Antibody variants against a plasmid maintenance system killer protein

A lysine on a loop of the target offered two handles at once: its positive tip paired with an aspartate of the antibody's VH, while its backbone hydrogen-bonded to both VH and VL. That target was a plasmid maintenance system killer protein from Pseudomonadota.

Target: MIISFRHAGLQAFFETGSKARIRPDHAARLRRILGVLDGASSIEQVRIPGYDLHKLGGNLAEFWSVKVNGNWRVIFRFDAGEVELVDYLDYH

Starting antibody: VH: QVQLVQSGAEVKKPGASVKVSCKGSGYTFTDKDMHWVRQAPGQRLEWIGEIFPMKNHARYNQKFKGRVTLTVDISASTAYMELSSLRSEDTAVYYCARDGEPADTIYIWGQGTLVTVSS VL: DVVMTQSPLSLPVTPGEPASISCRSSQSLVNSDGYTVLNWYLQKPGQSPQLLIYGASKRASGVPDRFSGSGSGTDFTLKISRVEAEDVGVYYCMQDKNDRYTFGQGTKVEIK

Here is the predicted structure of the unmutated complex.
Amino acid sequence: MIISFRHAGLQAFFETGSKARIRPDHAARLRRILGVLDGASSIEQVRIPGYDLHKLGGNLAEFWSVKVNGNWRVIFRFDAGEVELVDYLDYH
Amino acid sequence: QVQLVQSGAEVKKPGASVKVSCKGSGYTFTDKDMHWVRQAPGQRLEWIGEIFPMKNHARYNQKFKGRVTLTVDISASTAYMELSSLRSEDTAVYYCARDGEPADTIYIWGQGTLVTVSS
Amino acid sequence: DVVMTQSPLSLPVTPGEPASISCRSSQSLVNSDGYTVLNWYLQKPGQSPQLLIYGASKRASGVPDRFSGSGSGTDFTLKISRVEAEDVGVYYCMQDKNDRYTFGQGTKVEIK
């Protein structure tokens, strides 16, 4: 279950469907990713073909990353069936 | 295969209400936002509002605030638009329209419903 | 609300010739992520609108490549490289910035 967001625009998209602060051409992919994250009880349920799920290092050591499109990622922390600090960003 | 089928034409008197239905098929109804757009005779397209069925969350054009209500019946895969306190200038064709991939904007349109408001 | 202004409002064309339609917005249509939220629709006589162009320049599925969109910021253009008889109808630009959707006045394209 998703319990928190870092990205306010992605939170608004998840809660209300607002595309104002996300890329509209990512909307369908983001809706699928967020649906999977919200329903996940284990990280293995997020290991879906094309998501490129992997754990991050360094300052983000407790975070996981999934692919949106191009260099865009959704990152999140996963703990005891809870998905938190969900963020959406362009990785260069 | 994706289709939006709307209810039939309506004739109403000023001050009445109208409720137009839009049944979606060929997709998972809760996956896509539903828009309502109208077109008065000889006029431009005018956005009325949008509903996100999964969260039952609607947004409205300020012009219609207080007169329009958007709802969904998920079990029937049907969206509804109700417009109250009808005026003669509300005479228009009313469309439902769904977001679509990859455009992720208003893409699949219903056939339109003519609403005529006359005394 | 963002005001969308099209020109010309009427465009008589000869088949096989190019056509160009201008759309101006009262505000920039570039959102916070650099995406341009400008779309073009065609409403053929007696039909519902159909999407032609999204993101200012991307063709929707099944749209012939004689249709192209360009522009950024506040100035946008739809071009038809060789007009065909089935291209008649009313063309609308539409913006969807900040969950607000506004259409231009329309440009009626008809065979002269």
């Amino acid at each position: 279950m998703i319990i928190s967001f870092r990205h306010a625009g992605l939170q608004a998209f998840f809660e209300t469907g607002s595309k104002a602060r996300i890329r509209p051409d990512h909307a369908a992919r983001l809706r699928r990713i967020l649906g999977v994250l919200d329903g996940a009880s284990s990280i293995e349920q997020v290991r879906i073909p094309g998501y490129d799920l992997h754990k991050l290092g360094g300052n983000l050591a407790e975070f996981w990353s999934v692919k949106v499109n191009g260099n865009w990622r959704v990152i999140f922390r996963f703990d005891a069936g809870e998905v938190e600090l969900v963020d959406y960003l362009d990785y260069h | 295969q994706v289709q939006l089928v709307q209810s039939g034409a309506e004739v109403k008197k000023p001050g009445a209400s109208v409720k137009v239905s839009c049944k979606g098929s060929g997709y998972t109804f809760t996956d896509k936002d539903m828009h309502w757009v109208r077109q008065a005779p000889g006029q431009r397209l005018e956005w009325i509002g949008e509903i996100f069925p999964m969260k039952n969350h609607a947004r409205y054009n300020q012009k219609f605030k207080g007169r329009v209500t958007l709802t969904v019946d998920i079990s029937a895969s049907t969206a509804y638009m109700e417009l109250s306190s009808l005026r003669s200038e509300d005479t228009a064709v009313y469309y439902c329209a769904r977001d679509g991939e990859p455009a992720d904007t208003i893409y699949i349109w219903g056939q339109g419903t003519l609403v005529t408001v006359s005394s | 609300d963002v005001v969308m202004t099209q020109s010309p409002l009427s465009l008589p064309v000869t088949p096989g010739e190019p056509a160009s339609i201008s759309c101006r917005s009262s505000q920039s249509l570039v959102n916070s992520d650099g995406y341009t939220v400008l779309n073009w629709y065609l409403q053929k006589p007696g039909q519902s609108p159909q999407l032609l162009i999204y993101g200012a320049s991307k063709r929707a599925s099944g749209v012939p490549d004689r249709f192209s969109g360009s522009g950024s910021g506040t100035d946008f253009t739809l071009k038809i490289s060789r007009v065909e008889a089935e291209d008649v109808g009313v063309y609308y630009c539409m913006q969807d910035k900040n969950d607000r959707y506004t259409f231009g006045q329309g440009t009626k394209v008809e065979i002269k």

All structures and binding outcomes here were computed, and none was measured. Numbering runs sequentially along each chain; antibody residues are marked VH or VL, and unmarked residues are the target's.

The lysine was Lys19, and its partner was VH Asp99. Two more salt bridges joined VH Asp33 to Arg31 and VH Glu101 to Arg32. Each trial began from the baseline, the best design up to that point.

Trial 1. VH Glu101→Arg, in CDR-H3, was predicted to bind far worse. The glutamate had rested against Ala28 and paired with Arg32 on a target helix. The variant could not be placed reliably, but putting a positive charge opposite Arg32 probably turned attraction into repulsion.

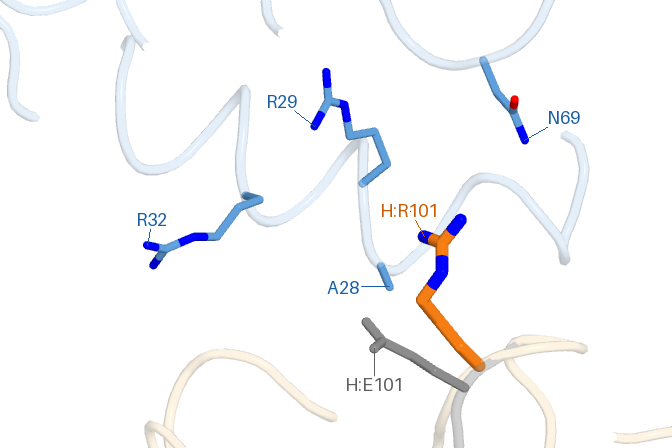
VH Glu101→Arg near Ala28 and Arg32, with the old side chain gray, the new one orange and target residues blue. Throughout, dashed lines are the polar contacts of just the one model drawn; the text follows the consensus of the predictions, so the two can differ.

Trial 2. VL Asp99→Tyr, in CDR-L3, sharply diminished predicted binding. The aspartate had hydrogen-bonded to Ser18 and the backbone of Lys19. No dependable structure emerged, though a bulky ring seemed unlikely to reproduce those close polar contacts.

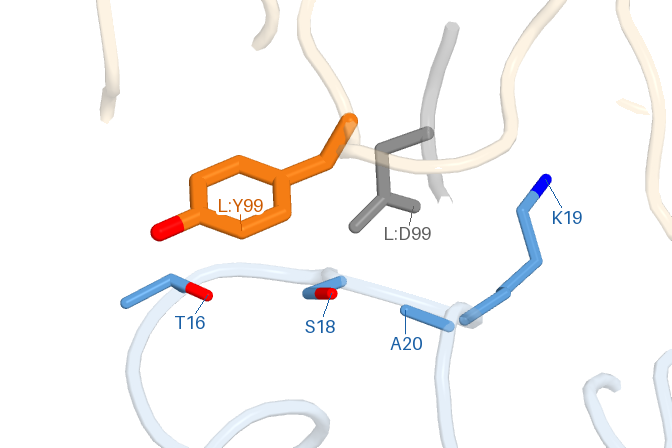
VL Asp99→Tyr near Ser18, Lys19 and Ala20.

Trial 3. VL Asp99→Glu was also predicted to bind much worse, again without a reliable placement. Glutamate kept the charge and added just one methylene group, suggesting that the bonds to Ser18 and Lys19 depended on aspartate's exact reach.

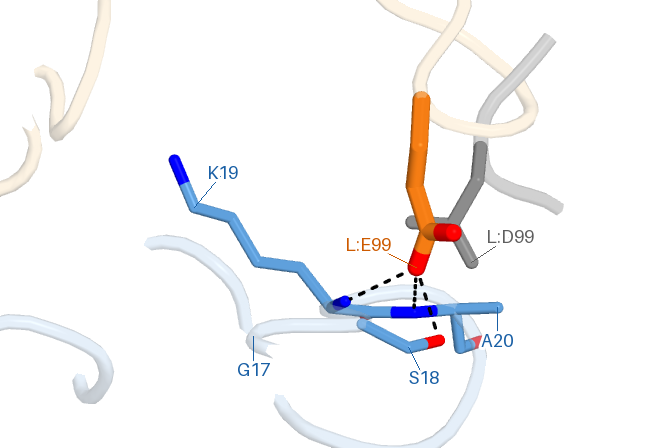
VL Asp99→Glu near Gly17, Ser18 and Lys19.

Trial 4. VH His57→Ser + VH Pro102→Tyr was predicted to diminish binding. The histidine, in CDR-H2, had leaned on Thr16, while the proline, in CDR-H3, had only grazed Asp25. Lost packing or an altered loop might have been responsible, but the new arrangement was uncertain and the two effects could not be separated.

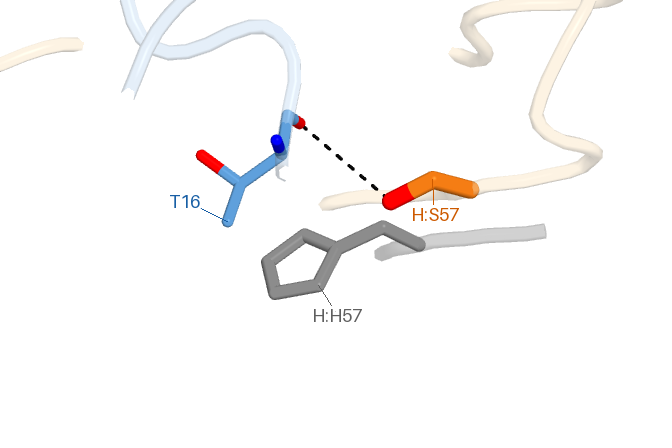
VH His57→Ser beside Thr16.

Trial 5. VH Asp104→Asn, in CDR-H3, was predicted to bind better and became the baseline. The aspartate had made a backbone hydrogen bond with Lys19 and lain against Pro24, Asp25 and Ala27; the asparagine merely brushed Lys19. These contacts did not explain the gain, although removing a negative charge beside Asp25 may have eased repulsion.

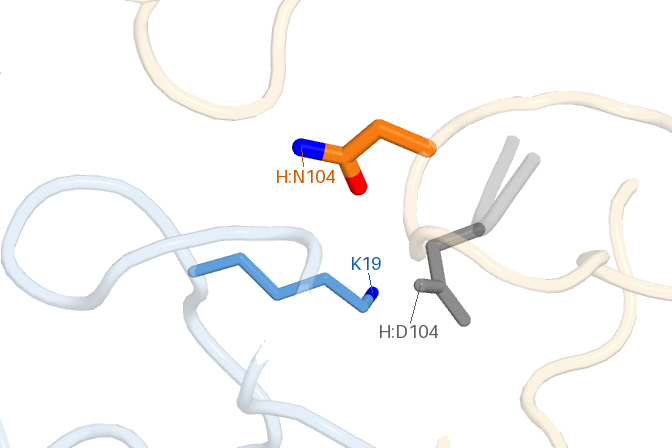
VH Asp104→Asn near Lys19, with the old antibody superimposed on the new pose.

Trial 6. VH Lys32→Gly + VH Pro102→Glu left predicted binding about the same and was not kept. In CDR-H1, glycine retained the lysine's faint contact with Arg31 but not with Ala28. The glutamate found no lasting partner, whereas the baseline's proline had rested on Pro24 and Asp25. New hydrogen bonds from VH Asn104 to the backbones of Asp25 and Ala28 perhaps compensated.

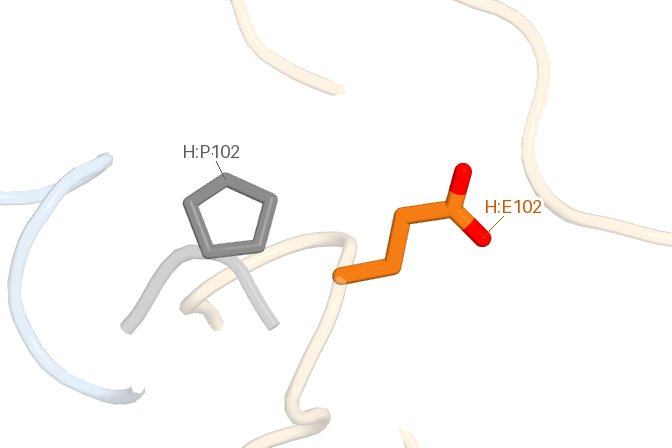
VH Pro102→Glu, with the old antibody superimposed on the new pose and no target residue near enough to draw.

Trial 7. VH Phe52→Asn + VL Asp33→Glu was predicted to bind far worse. The phenylalanine, in CDR-H2, had covered Thr16, Gly17 and Arg31, whereas asparagine scarcely reached Arg31. VH Lys55 also lost Glu15, and VH Arg59 lost its packing on Ser18. In CDR-L1, the glutamate extended contact from Arg23 to Arg21 and Ile22, so the missing ring seemed the likelier cause, though it was not tested alone.

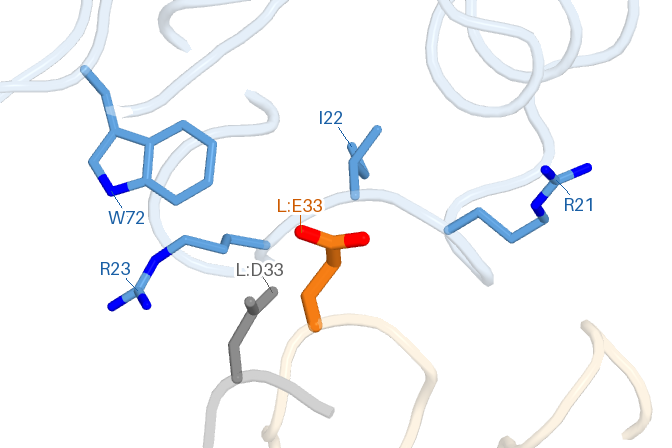
VL Asp33→Glu near Arg21, Ile22, Arg23 and Trp72.

Trial 8. VL Asp33→Tyr was predicted to boost binding and joined the baseline. Where aspartate had touched only Arg23, tyrosine lay against Arg21, Ile22, Arg23 and Trp72, and hydrogen-bonded to His7 and the backbone of Arg21. Arginines offer flat groups and long carbon chains as well as charge, which may be why a ring with a polar tip suited this patch better than a small acid.

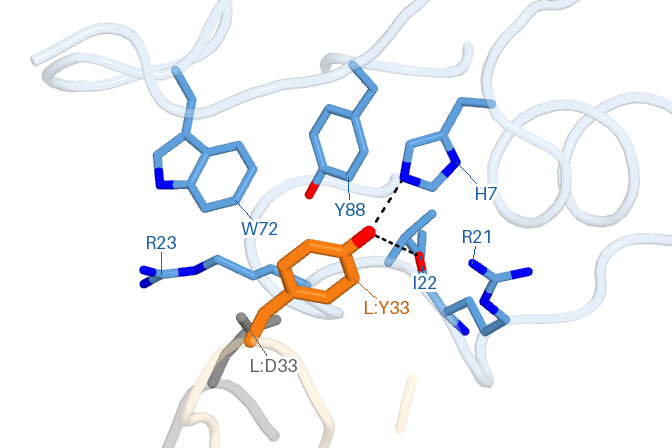
VL Asp33→Tyr among His7, Arg21, Ile22, Arg23 and Trp72.

Trial 9. VH Phe52→Asp + VH Pro102→Glu greatly diminished predicted binding. The baseline's ring had packed against Thr16, Gly17 and Arg31, and its proline against Pro24 and Asp25; the variant gave no trustworthy structure. Because the same proline substitution had been tolerated within another pair in trial 6, suspicion fell mainly on losing the ring.

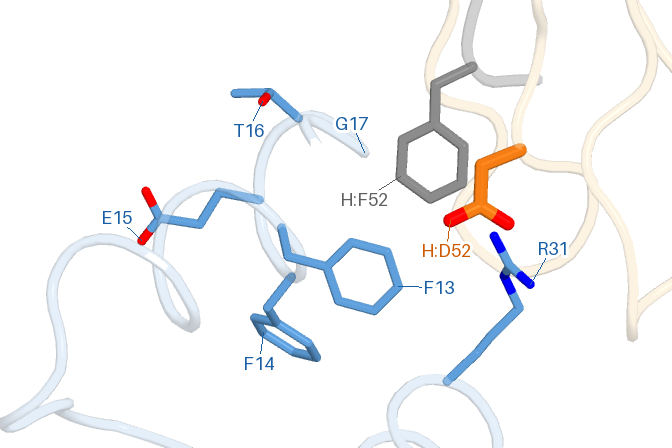
VH Phe52→Asp near Thr16, Gly17 and Arg31.

Trial 10. VL Tyr35→Asn + VL Val37→His, both in CDR-L1, was predicted to bind better, and both substitutions were carried forward. Asparagine kept the tyrosine's contact with Pro24 but released Asp25, while histidine settled against Pro24, which valine had hardly reached. Elsewhere, VH Glu101 regained Ala28 and Arg32, and VH Asn104 made a backbone hydrogen bond with Lys19. That lysine lost salt bridges to VH Asp33 and VH Glu50 but escaped the like charge of VH Arg59. The benefit may have come from this wider adjustment, and neither substitution could claim it alone.

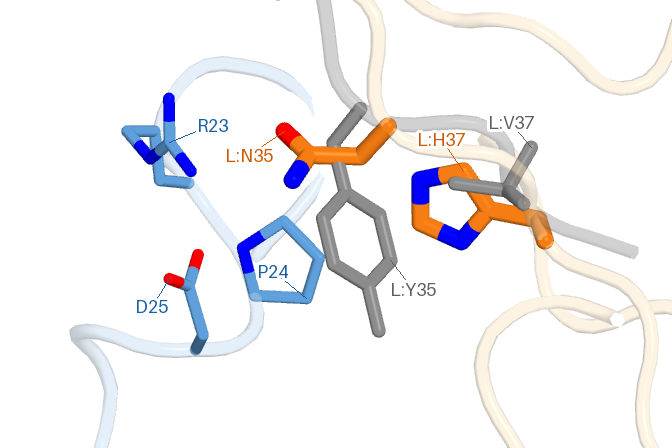
VL Tyr35→Asn + VL Val37→His near Arg23, Pro24 and Asp25.

Trial 11. With VH Phe52→Leu + VL Tyr33→Ala, the antibody was predicted to bind far worse, and its position on the target was uncertain. Two rings disappeared together, one from Thr16, Gly17 and Arg31, the other from the patch around Arg21 and Trp72. Either loss, or both, could have mattered.

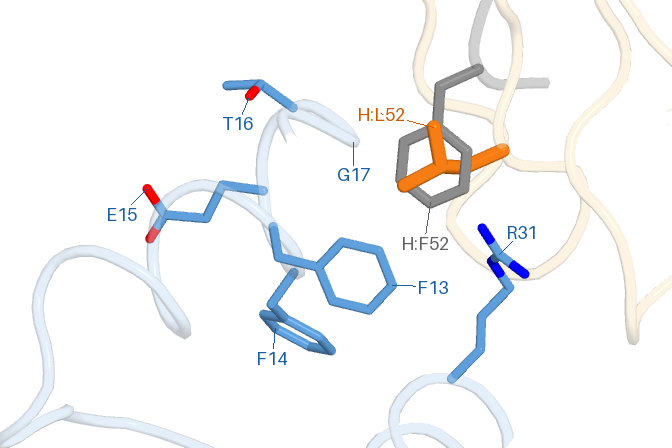
VH Phe52→Leu near Thr16, Gly17 and Arg31.

Trial 12. VL His37→Phe was predicted to diminish binding. Phenylalanine still met Pro24, but VH Asn104 lost its backbone hydrogen bond with Lys19. Histidine's smaller, polar ring may have supported the arrangement of CDR-H3 better.

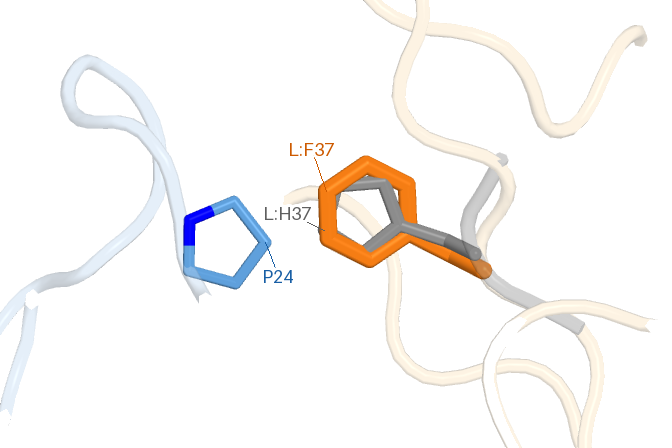
VL His37→Phe beside Pro24.

Trial 13. VH Phe52→Asn + VL Asn35→Tyr was predicted to bind much worse. The restored tyrosine kept contact with Pro24, but VH Asn52 only skimmed Thr16 and Gly17 and missed Arg31, while VH Glu101 lost its bridge to Arg32. The resemblance to trial 7 pointed toward the VH substitution without isolating it.

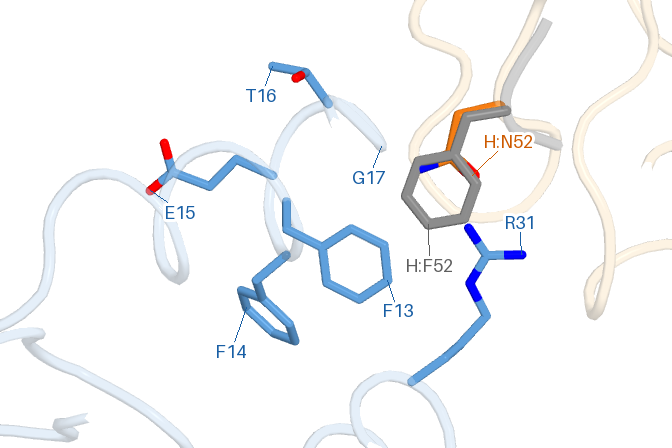
VH Phe52→Asn near Thr16, Gly17 and Arg31.

Trial 14. VH Lys55→Glu, in CDR-H2, steeply diminished predicted binding. The lysine had lain along Phe14 and Glu15. No credible placement was found for the variant, but an acid facing Glu15 would plausibly have been repelled, however basic the rest of the site.

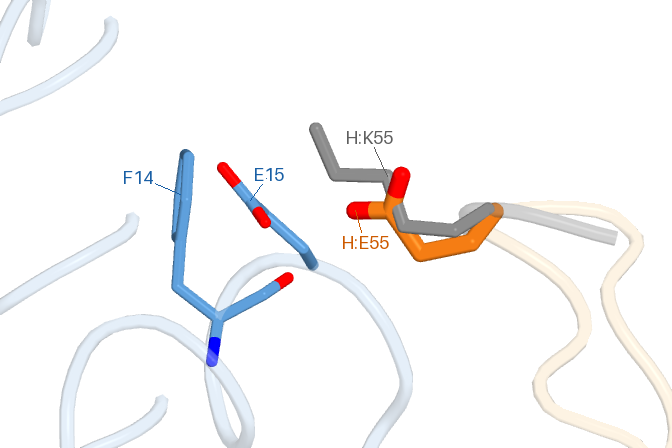
VH Lys55→Glu near Phe14 and Glu15, with the variant superimposed on the earlier design's pose.

Trial 15. VL Asn31→Leu + VL Asn35→Val, in CDR-L1, was predicted to bind worse. Leucine gave up faint contacts with Ile22 and Pro24, while valine stayed on Pro24. VH Lys55 lost Glu15, and VH Glu101 lost Ala28 and Arg32. Lys19 regained its bridges to VH Asp33 and VH Glu50, along with its closeness to VH Arg59. Much of the adjustment in trial 10 was thus reversed, which may account for the decline.

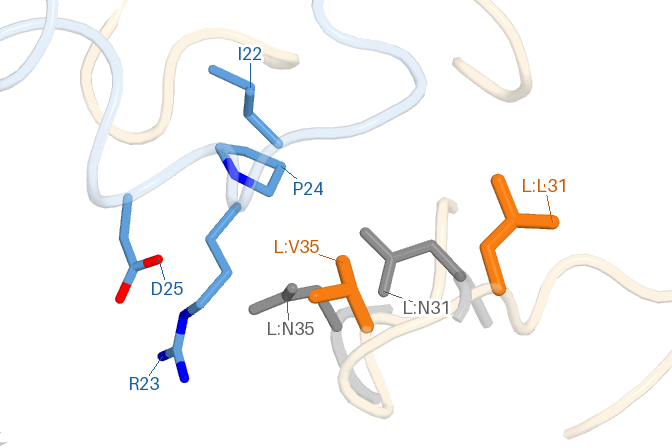
VL Asn31→Leu + VL Asn35→Val near Ile22, Arg23, Pro24 and Asp25.

Trial 16. VH Phe52→Trp was predicted to diminish binding greatly. Tryptophan kept Arg31 but left Thr16 and Gly17 for Phe14, Leu34 and Gly35, and the antibody shifted. New contacts formed with Arg31 and Arg32, while VH Lys55, VH His57 and VH Arg59 lost their packing on Glu15, Thr16 and Ser18, respectively. The larger ring apparently could not fit without displacing CDR-H2.

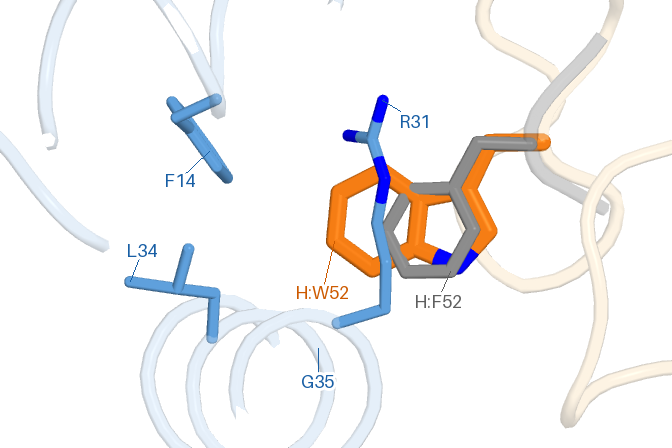
VH Phe52→Trp near Phe14, Arg31, Leu34 and Gly35, with the old antibody superimposed on the new pose.

The best design was the baseline from trial 10, carrying VH Asp104→Asn + VL Asp33→Tyr + VL Tyr35→Asn + VL Val37→His. It was predicted to bind far better than the starting antibody, with a confidently modelled interface.

Final antibody: VH: QVQLVQSGAEVKKPGASVKVSCKGSGYTFTDKDMHWVRQAPGQRLEWIGEIFPMKNHARYNQKFKGRVTLTVDISASTAYMELSSLRSEDTAVYYCARDGEPANTIYIWGQGTLVTVSS VL: DVVMTQSPLSLPVTPGEPASISCRSSQSLVNSYGNTHLNWYLQKPGQSPQLLIYGASKRASGVPDRFSGSGSGTDFTLKISRVEAEDVGVYYCMQDKNDRYTFGQGTKVEIK

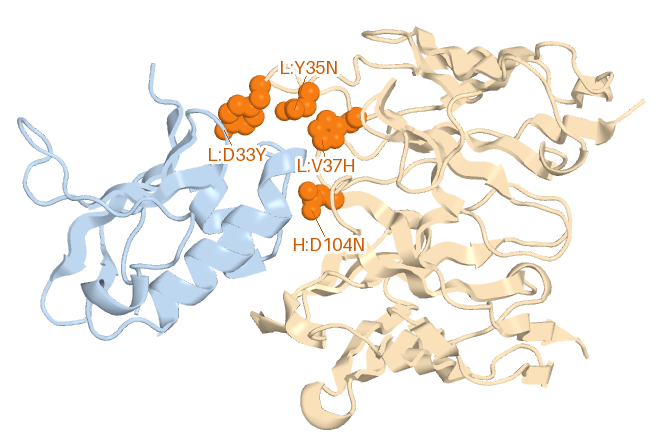
The whole final complex, with the target pale blue, the antibody pale orange and side chains that differ from the start as orange spheres.

So what did this target want? The predictions favored acids facing its basic residues: VH Asp33 at Arg31, VH Asp99 at Lys19 and VH Glu101 at Arg32, though only the last was varied. They also favored a short aspartate at VL 99 for Ser18 and the Lys19 backbone. Near the target's own acids the preference changed, to lysine at VH 55 and neutral asparagine at VH 104.

For packing, they favored phenylalanine at VH 52, tyrosine at VL 33 across Arg21, Ile22, Arg23 and Trp72, and the polar pair VL Asn35 and VL His37 on Pro24. They argued against reversing the charge at VH 55 or VH 101, enlarging VL 99, or putting phenylalanine at VL 37. At VH 52 they disfavored tryptophan, and every variant with a smaller side chain there was also predicted to bind far worse, though each carried a second substitution.